Sequence changes in a nanobody designed against a Planctomycetota endonuclease

The target was an endonuclease from a Planctomycetota bacterium, with the sequence: MGNSCVKEVGAGIGQRVVVVLPLPPRELSPNARPHWAAKARAVRQYRETAYLSSLAVRPARPLHAARVTSRFFFRTQRRRDRDNLLASLKPAFDGIADARVVANDAGMIHMPVEQYVDRTDPRVEIAVETLP

The starting nanobody, numbered sequentially rather than by an antibody scheme, was: QVQLQESGGGLVQAGGSLRLSCAASGRQGRDWPQGWFRQAPGKEREFVAAVDSSGYLTYNADSVKGRFTISRDNAKNTVSLQMNSLKPEDTAVYYCAAFTFDPGGHTRYEYWGQGTQVTVSS

This is the structural model for those sequences.
């Protein structure tokens, strides 16, 4: 986790960074009905994980406006609602902003969520890159 | 109120080593992510290394991977940064930090030490 972040070289111009996270816990799904305390704990923990992972890869200066592409890698292929997947990442986007990868949430332009299968390394890759 | 106190800074030759320590006082710090940041003159403060709230997962900036190791001693309520193979570009004021979120995860709080100078001569 700490040393597994992928970084695309942008050499300070046209910067792109990739924040790598575990899949969001079930409590963060809009379809889940967890006890409120379990939900709150999951929100805090996922935001913390995203914050720390983002610090390790953040650019020298926050990106002003950024295209954000969220890529899910699941162990198995299943039908999954893209809007629910994106909603489950709300604490992650907060953590990325906390780390000053972007100047604020308003600068994030979310692209359609992508889904892949990776049986050995389930994860989310959140690519954040400058808009032209 | 949480207070963070750094120690271990100083002057060292390139290739040398230093160990920084951060002691937390008050009732907080053991269950929070803690880390190190540094600021060289004329530059923005940059992330160096962190350990998560559990104390087991660590994160390193690319510029220090393989050279710096963060560790946490919960019994002593301290976080240390072992810095090896030091380079002149590591010269900076090093700040210990701790971060927390409210139970709902909406508000983030930051606690910072006063900083300790590390100077690496060529």
């Amino acid at each position: 986790m700490g040393n597994s972040c992928v970084k695309e070289v942008g050499a300070g111009i046209g910067q792109r960074v990739v924040v790598v996270l575990p899949l969001p816990p079930r409590e963060l799904s809009p379809n889940a009905r967890p006890h409120w305390a379990a939900k709150a704990r999951a929100v805090r923990q996922y935001r913390e994980t995203a914050y720390l992972s983002s610090l390790a890869v953040r650019p020298a200066r926050p990106l002003h406006a950024a295209r954000v592409t969220s890529r899910f890698f699941f162990r198995t292929q299943r039908r999954r609602d893209r809007d629910n997947l994106l909603a489950s990442l709300k604490p992650a986007f907060d953590g990325i902003a906390d780390a000053r990868v972007v100047a604020n949430d308003a600068g994030m332009i979310h692209m359609p969520v992508e889904q892949y299968v990776d049986r050995t390394d389930p994860r989310v890759e959140i690519a954040v890159e400058t808009l032209p | 109120q949480v207070q963070l106190q750094e120690s271990g800074g100083g002057l060292v030759q390139a290739g040398g080593s230093l160990r920084l320590s951060c002691a937390a006082s008050g009732r907080q710090g053991r269950d929070w992510p803690q880390g190190w940041f540094r600021q060289a003159p004329g530059k923005e403060r940059e992330f160096v290394a962190a350990v998560d709230s559990s104390g087991y997962l660590t994160y390193n900036a690319d510029s220090v991977k393989g050279r710096f190791t963060i560790s946490r001693d919960n019994a002593k309520n301290t976080v240390s940064l072992q810095m090896n193979s030091l380079k002149p570009e590591d010269t900076a004021v090093y700040y210990c930090a701790a971060f927390t979120f409210d139970p709902g995860g909406h508000t983030r709080y930051e606690y910072w030490g006063q900083g300790t100078q590390v100077t690496v001569s060529s």

All structures and outcomes described here were computed, and none was measured.

The first variant, Q34M/G104D/G105S/H106G, lowered computed binding relative to the starting sequence. In the binder's CDR3 loop, Gly105 and His106 had formed backbone hydrogen bonds with target Arg47, and Gly104 had grazed target Ala40 and Val43. None of their replacements kept a steady contact, and position 34 in CDR1 had none before or after. The nanobody shifted, bringing its Arg108 near the similarly charged target Arg47. Disruption of the loop was a plausible cause, although the swaps were not separated, and the starting design remained the parent sequence.

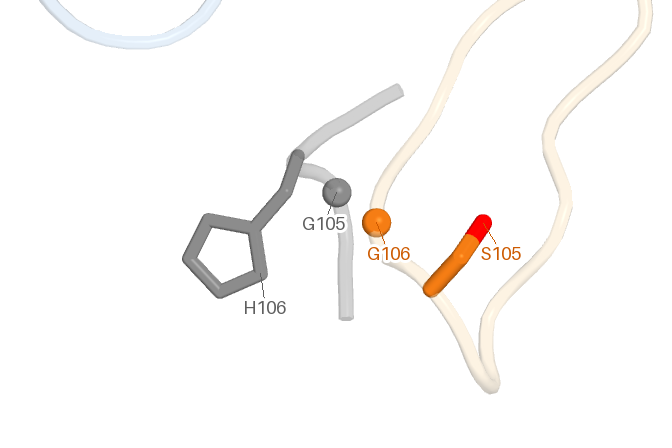
G105S and H106G, with the old binder overlaid on the new pose, old side chains in gray and new ones in orange; target residues, blue in the close-ups, are here too distant to be drawn. Throughout, dashed lines are the polar contacts of just the one model drawn; the description keeps to bonds found in a majority of the models.

With F99I/P103D/G104E/R108F, all in CDR3, computed binding went up. Ile99 lay against target Tyr51 as the phenylalanine had, and Phe108 took over the arginine's packing against target Tyr51 and Asp98, giving up a hydrogen bond to the Asp98 backbone. Asp103 gained a backbone hydrogen bond with target Arg44, which the proline had only brushed, while Glu104 stayed peripheral. A more acidic loop may have suited a target helix bearing Arg44 and Arg47, and an aromatic ring may have suited Tyr51, but no single swap could be credited. This variant became the parent sequence.

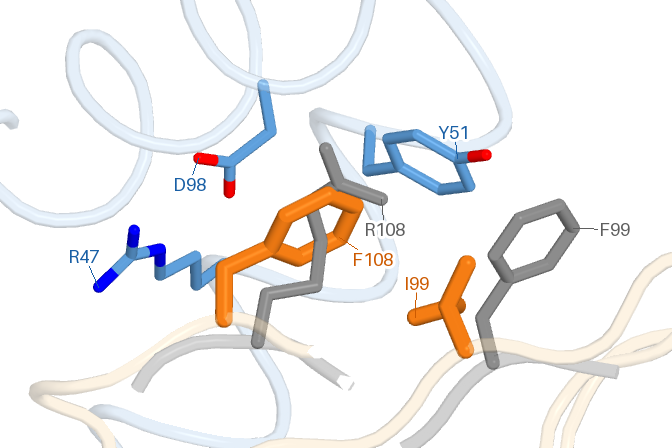
R108F and F99I beside target Arg47, Tyr51 and Asp98.

R30F/P33T/A50L/Y59G was predicted to be very harmful. In the parent sequence, Pro33 had rested on target Glu48 and Leu52, and Tyr59 of CDR2 on target Leu52 and Ser53. The variant adopted a different pose, in which Thr33 hydrogen-bonded to target Glu48, Leu50 met target Thr49, and Gly59 only skimmed target Pro22. Losing the tyrosine ring from the hydrophobic surface around Leu52 may have outweighed any relief from removing binder Arg30, whose positive charge had sat near target Arg44.

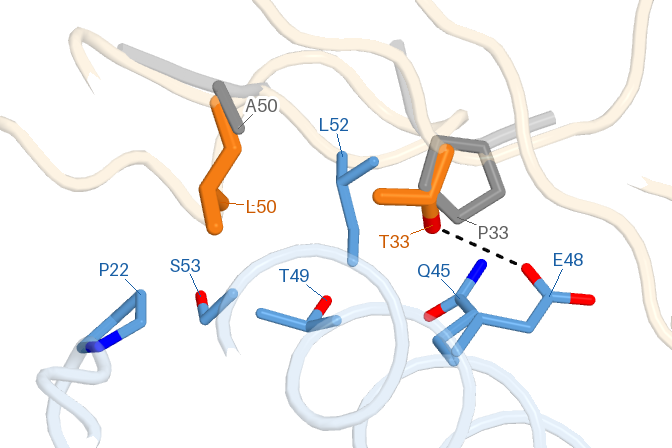
P33T and A50L, with the old binder overlaid on the new pose, among target residues including Glu48, Thr49 and Leu52.

The single swap D52T sent computed binding sharply down. Asp52 in CDR2 had made only glancing contact with target Glu48 and Leu52, and the threonine retained just the latter. The nanobody nevertheless shifted, breaking the salt bridge between its framework Glu44 and target Arg61 and the contacts of its Phe101 and Asp103 with target Arg44. In this background, the aspartate seemed to matter more for seating the binder than for its own contacts.

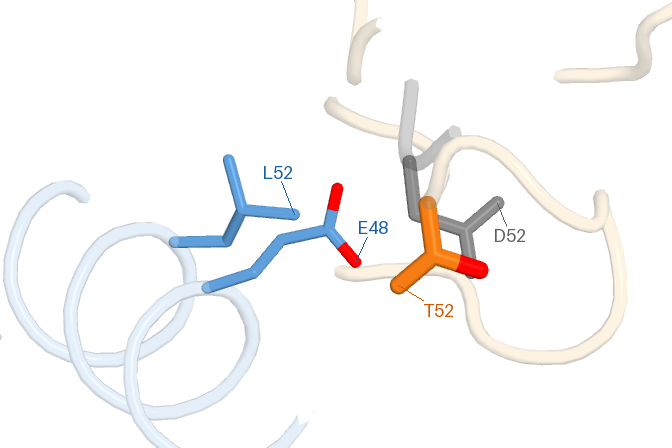
D52T beside target Glu48 and Leu52.

A large fall in computed binding also followed S54D. Neither serine nor aspartate at this CDR2 position touched the target consistently, so the contacts did not explain the result. Additional negative charge on a loop lying near target Glu48 was one possible reason.

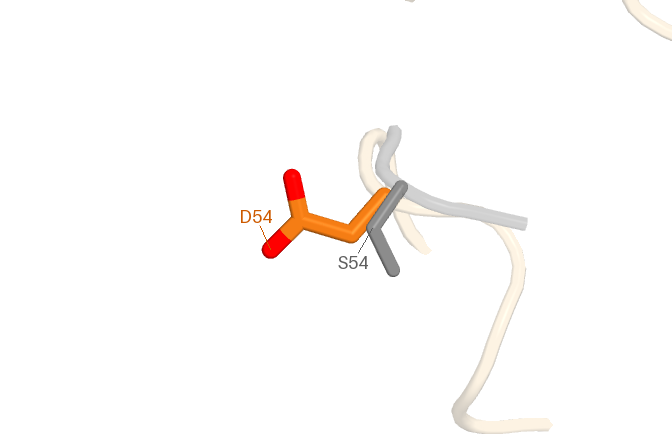
S54D, with no target residue near enough to be drawn.

I99D was predicted to be severely harmful. The CDR3 isoleucine had lain against target Tyr51, whereas the aspartate variant could not be placed reliably on the target. Burying a carboxylate without a compensating partner is costly, which probably made it a poor substitute for a nonpolar side chain beside an aromatic ring.

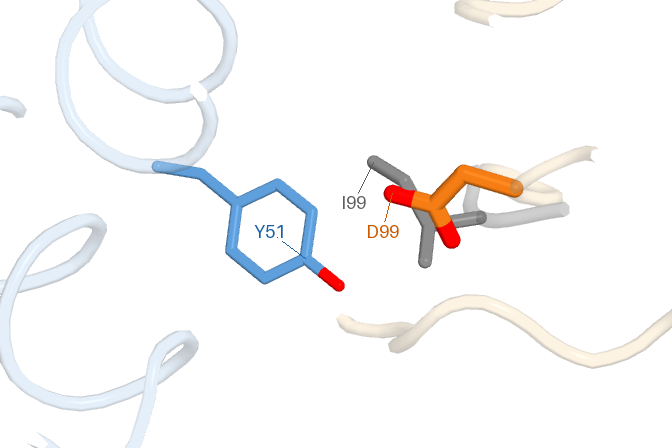
I99D with target Tyr51.

Q34M, made alone, left computed binding essentially unchanged. Neither residue at this CDR1 position had a lasting contact with the target. The swap was not kept, but its neutrality suggested that the CDR3 changes had caused the decline in the first variant.

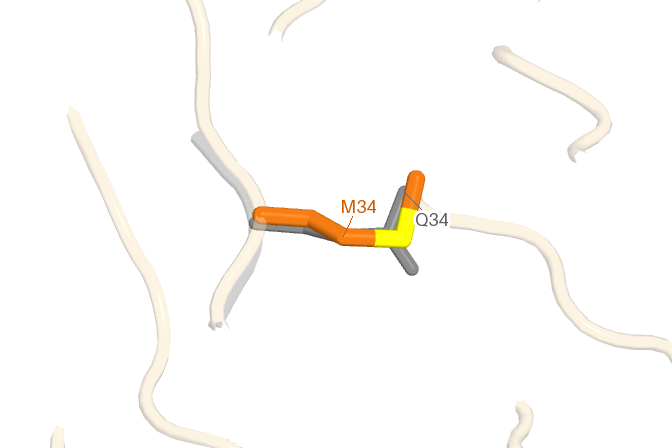
Q34M, with no target residue within drawing distance.

Computed binding went down with R30H/I99L/F101Y/F108L. The leucines preserved contact with target Tyr51, and Leu108 still reached target Asp98. Binder Phe101 had spanned target Arg44, Arg47 and Glu48; the tyrosine left Arg44 and gained packing and a hydrogen bond with Asp98. His30 made no steady contact, removing the like-charge pairing with target Arg44, and binder Glu110 acquired a hydrogen bond to Tyr51. New polar contacts thus did not ensure a better prediction, perhaps because the phenylalanines had fitted the surface more closely.

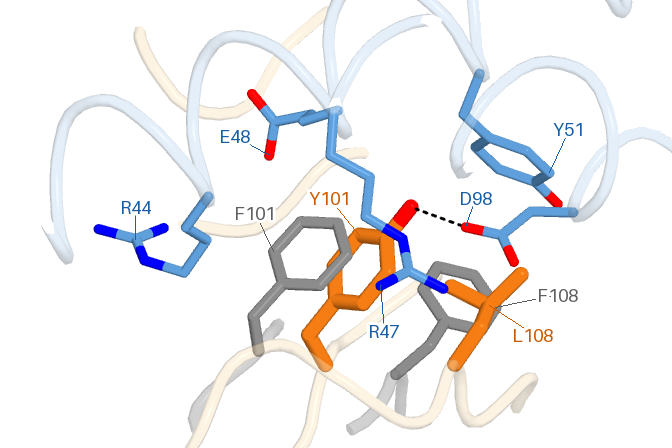
F101Y and F108L with target Arg44, Arg47, Glu48, Tyr51 and Asp98.

The combination D52I/F101Q/G105Y/F108Y was predicted to be harmful. Gln101 only brushed the target arginines on which the phenylalanine had rested, and Tyr105 lost the glycine's backbone hydrogen bond with target Arg47. Ile52 remained marginal. Tyr108 spread its contacts to target Arg47 and Glu48, but the pose shifted, and the hydrogen bonds from binder Ser53 to target Glu48 and from binder Asp103 to target Arg44 disappeared. The gains around position 108 apparently could not repay the losses elsewhere.

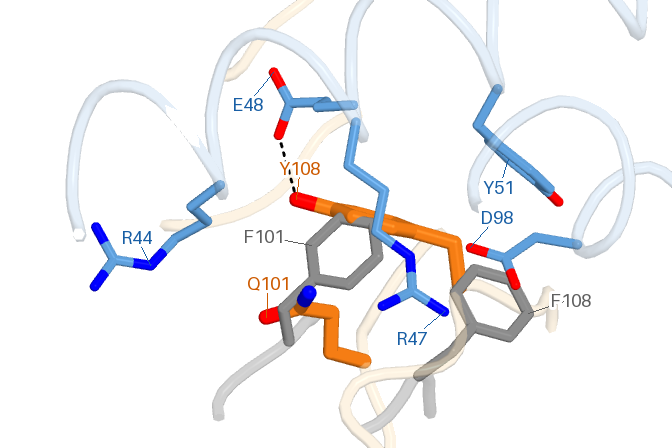
F108Y and F101Q with target Arg44, Arg47, Glu48, Tyr51 and Asp98.

I99F/G105T/H106N/E110D reduced computed binding greatly. The restored Phe99 reached target Leu55 as well as Tyr51, but Thr105 and Asn106 lacked the backbone hydrogen bonds with target Arg47, and the shorter Asp110 lost a faint contact with Tyr51. In the shifted pose, binder Asp103 formed a salt bridge with target Arg44, while framework Phe37 and Glu44 parted from target Leu55 and Arg61. As before, replacing Gly105 coincided with the loss of its bond to Arg47, hinting that the loop needed a backbone shape most accessible to glycine.

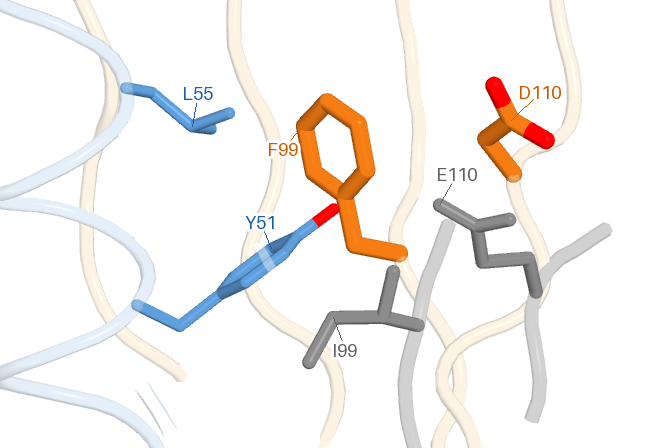
I99F and E110D with target Tyr51 and Leu55.

P33A was predicted to be helpful. The alanine in CDR1 sat against target Glu48 and Leu52 just as the proline had, so a change of partners did not account for the gain. Removing the proline ring frees the backbone and reduces bulk, which may have let the loop settle more comfortably against the helix. Because the swap was made alone, the improvement could be assigned to it, and it was carried into the parent sequence.

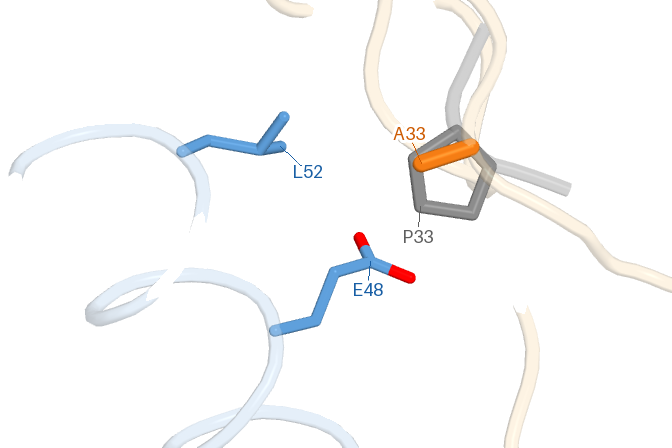
P33A beside target Glu48 and Leu52.

With S53D/F101N/H106Y/E110L, computed binding dropped steeply. No dependable pose was obtained, leaving only the earlier contacts as a guide. Binder Ser53 had hydrogen-bonded to target Glu48, so an aspartate there would have set one carboxylate against another. Asn101 removed the ring that had covered target Arg44, Arg47 and Glu48. Either change could have been damaging, and neither could be separated from the replacement of His106, which had bonded to target Arg47, or of Glu110, which had grazed target Tyr51.

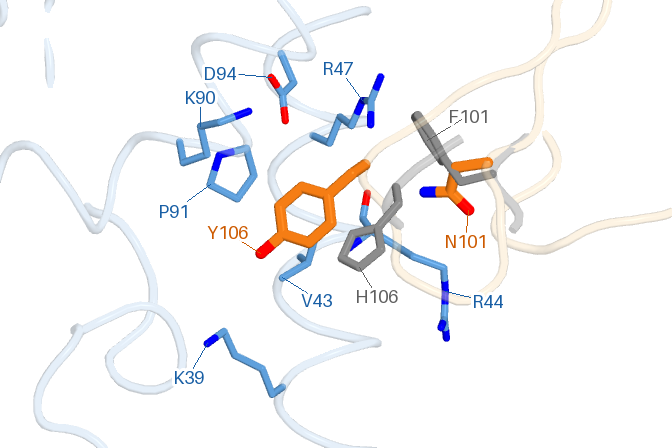
F101N and H106Y, with the variant overlaid on the earlier design's pose, among target residues including Val43, Arg44, Arg47 and Asp94.

W32Y/D52T/G105T/E110D lowered computed binding. Binder position 32 stayed out of steady contact, and position 110 remained at the edge of target Tyr51. Thr52 removed a negative charge from beside target Glu48 and rested on target Leu52, but Thr105 lost the hydrogen bond with target Arg47. The nanobody shifted, gaining CDR2 contacts with target Pro22, Thr49 and Leu52 while losing framework contacts with target Leu55 and Arg61 and that of its Phe101 with Glu48. This appeared to be an unfavorable exchange.

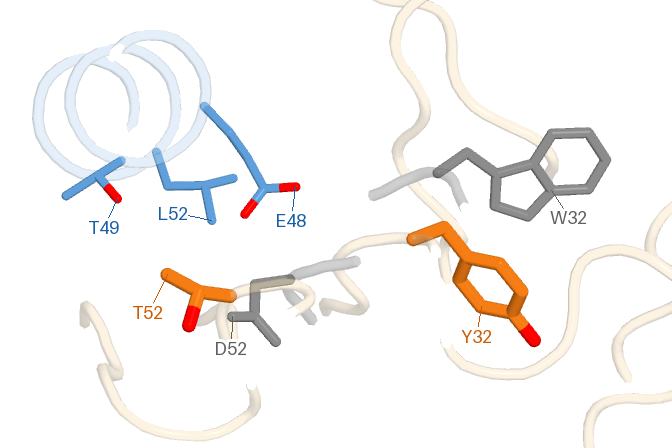
D52T and W32Y with target Glu48, Thr49 and Leu52.

Q28G/G29F/D52T/G105T was likewise predicted to be harmful. Positions 28 and 29 in CDR1 had no stable target contact in either form. Thr52 again met target Leu52, Thr105 again released target Arg47, and the same contacts were gained and lost elsewhere as in the preceding variant. The repetition pointed to the shared D52T/G105T pair, without showing how much each swap contributed.

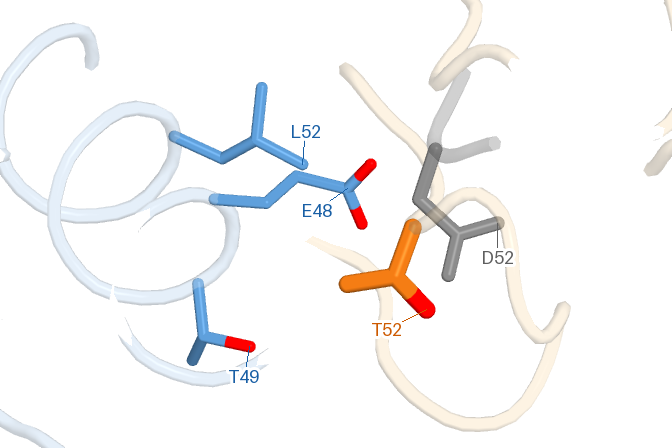
D52T with target Glu48, Thr49 and Leu52.

On its own, H106N was predicted to be harmless, though it brought no clear gain and was not retained. The asparagine kept the histidine's backbone hydrogen bond with target Arg47, as might be expected of a contact made through the main chain. Its earlier failure to form that bond had therefore probably arisen from the accompanying swaps, among them the neighboring G105T.

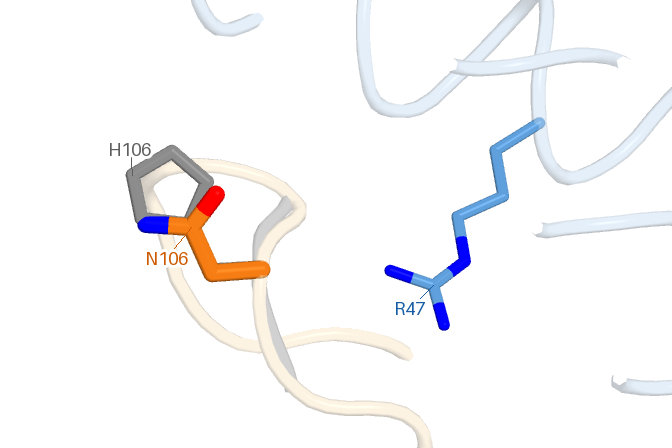
H106N beside target Arg47.

T100Y brought computed binding down. Neither residue engaged the target steadily, so the contacts offered no explanation. Since this position lay between binder Ile99 and Phe101, a bulky ring may have disturbed how CDR3 presented those side chains.

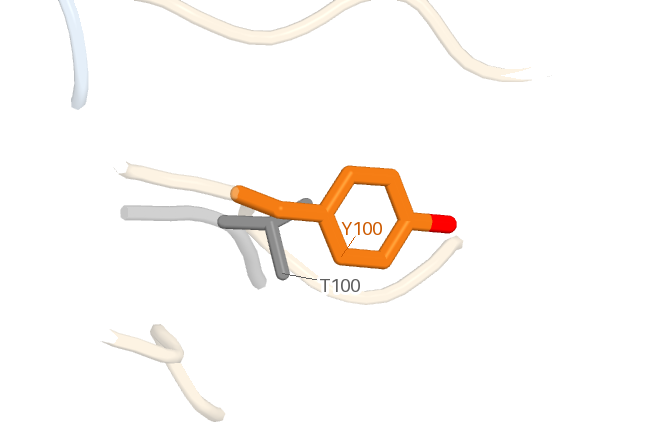
T100Y, with no target residue close enough to appear.

The best design overall was F99I/P103D/G104E/R108F combined with P33A. Its computed binding was far above that of the starting nanobody, and its interface was predicted with confidence. Its sequence was: QVQLQESGGGLVQAGGSLRLSCAASGRQGRDWAQGWFRQAPGKEREFVAAVDSSGYLTYNADSVKGRFTISRDNAKNTVSLQMNSLKPEDTAVYYCAAITFDDEGHTFYEYWGQGTQVTVSS

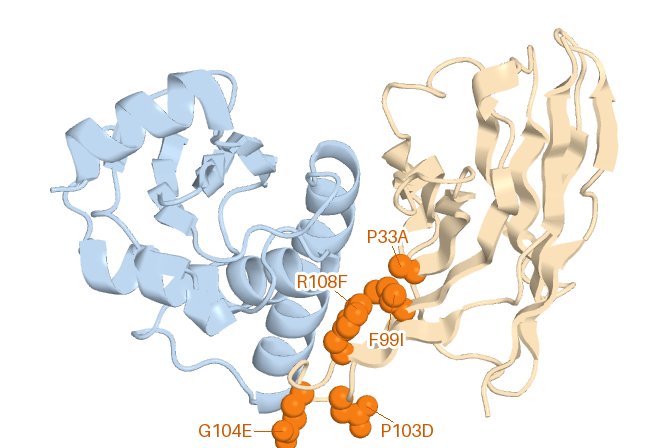
The whole final complex, with the target in pale blue, the binder in pale orange and the side chains that differ from the start as orange spheres.

Taken together, the predictions favored a binder that laid nonpolar side chains along the target helix from Arg44 to Ala56 and secured them with hydrogen bonds. In CDR3, this meant a hydrophobic residue such as Ile99 against target Tyr51, Phe108 against target Tyr51 and Asp98, and Phe101 across target Arg44, Arg47 and Glu48. Backbone hydrogen bonds tied binder Asp103 to target Arg44 and binder Gly105 and His106 to target Arg47. Position 106 accepted asparagine, whereas every variant that replaced Gly105 fared worse, although that change was never made alone. Outside CDR3, the favored design had a small alanine at position 33 against target Glu48 and Leu52, a neutral hydrogen-bond donor, Ser53, facing Glu48, and the aromatic Tyr59 on Leu52. The framework also contributed, with Phe37 and Phe47 on target Leu55, Glu44 paired with target Arg61, and a backbone hydrogen bond from Arg45 to target Arg58, though these positions were not varied.

The predictions disfavored aspartate at binder positions 54 and 99, threonine in place of Asp52, and tyrosine at position 100, each on the evidence of a single swap. Less directly, they argued against acidic charge at position 53 and against removing the rings of Tyr59 and Phe101. Every variant that moved the nanobody on the target had lower computed binding, whatever new contacts it gained, and the favored changes were those that refined the existing pose.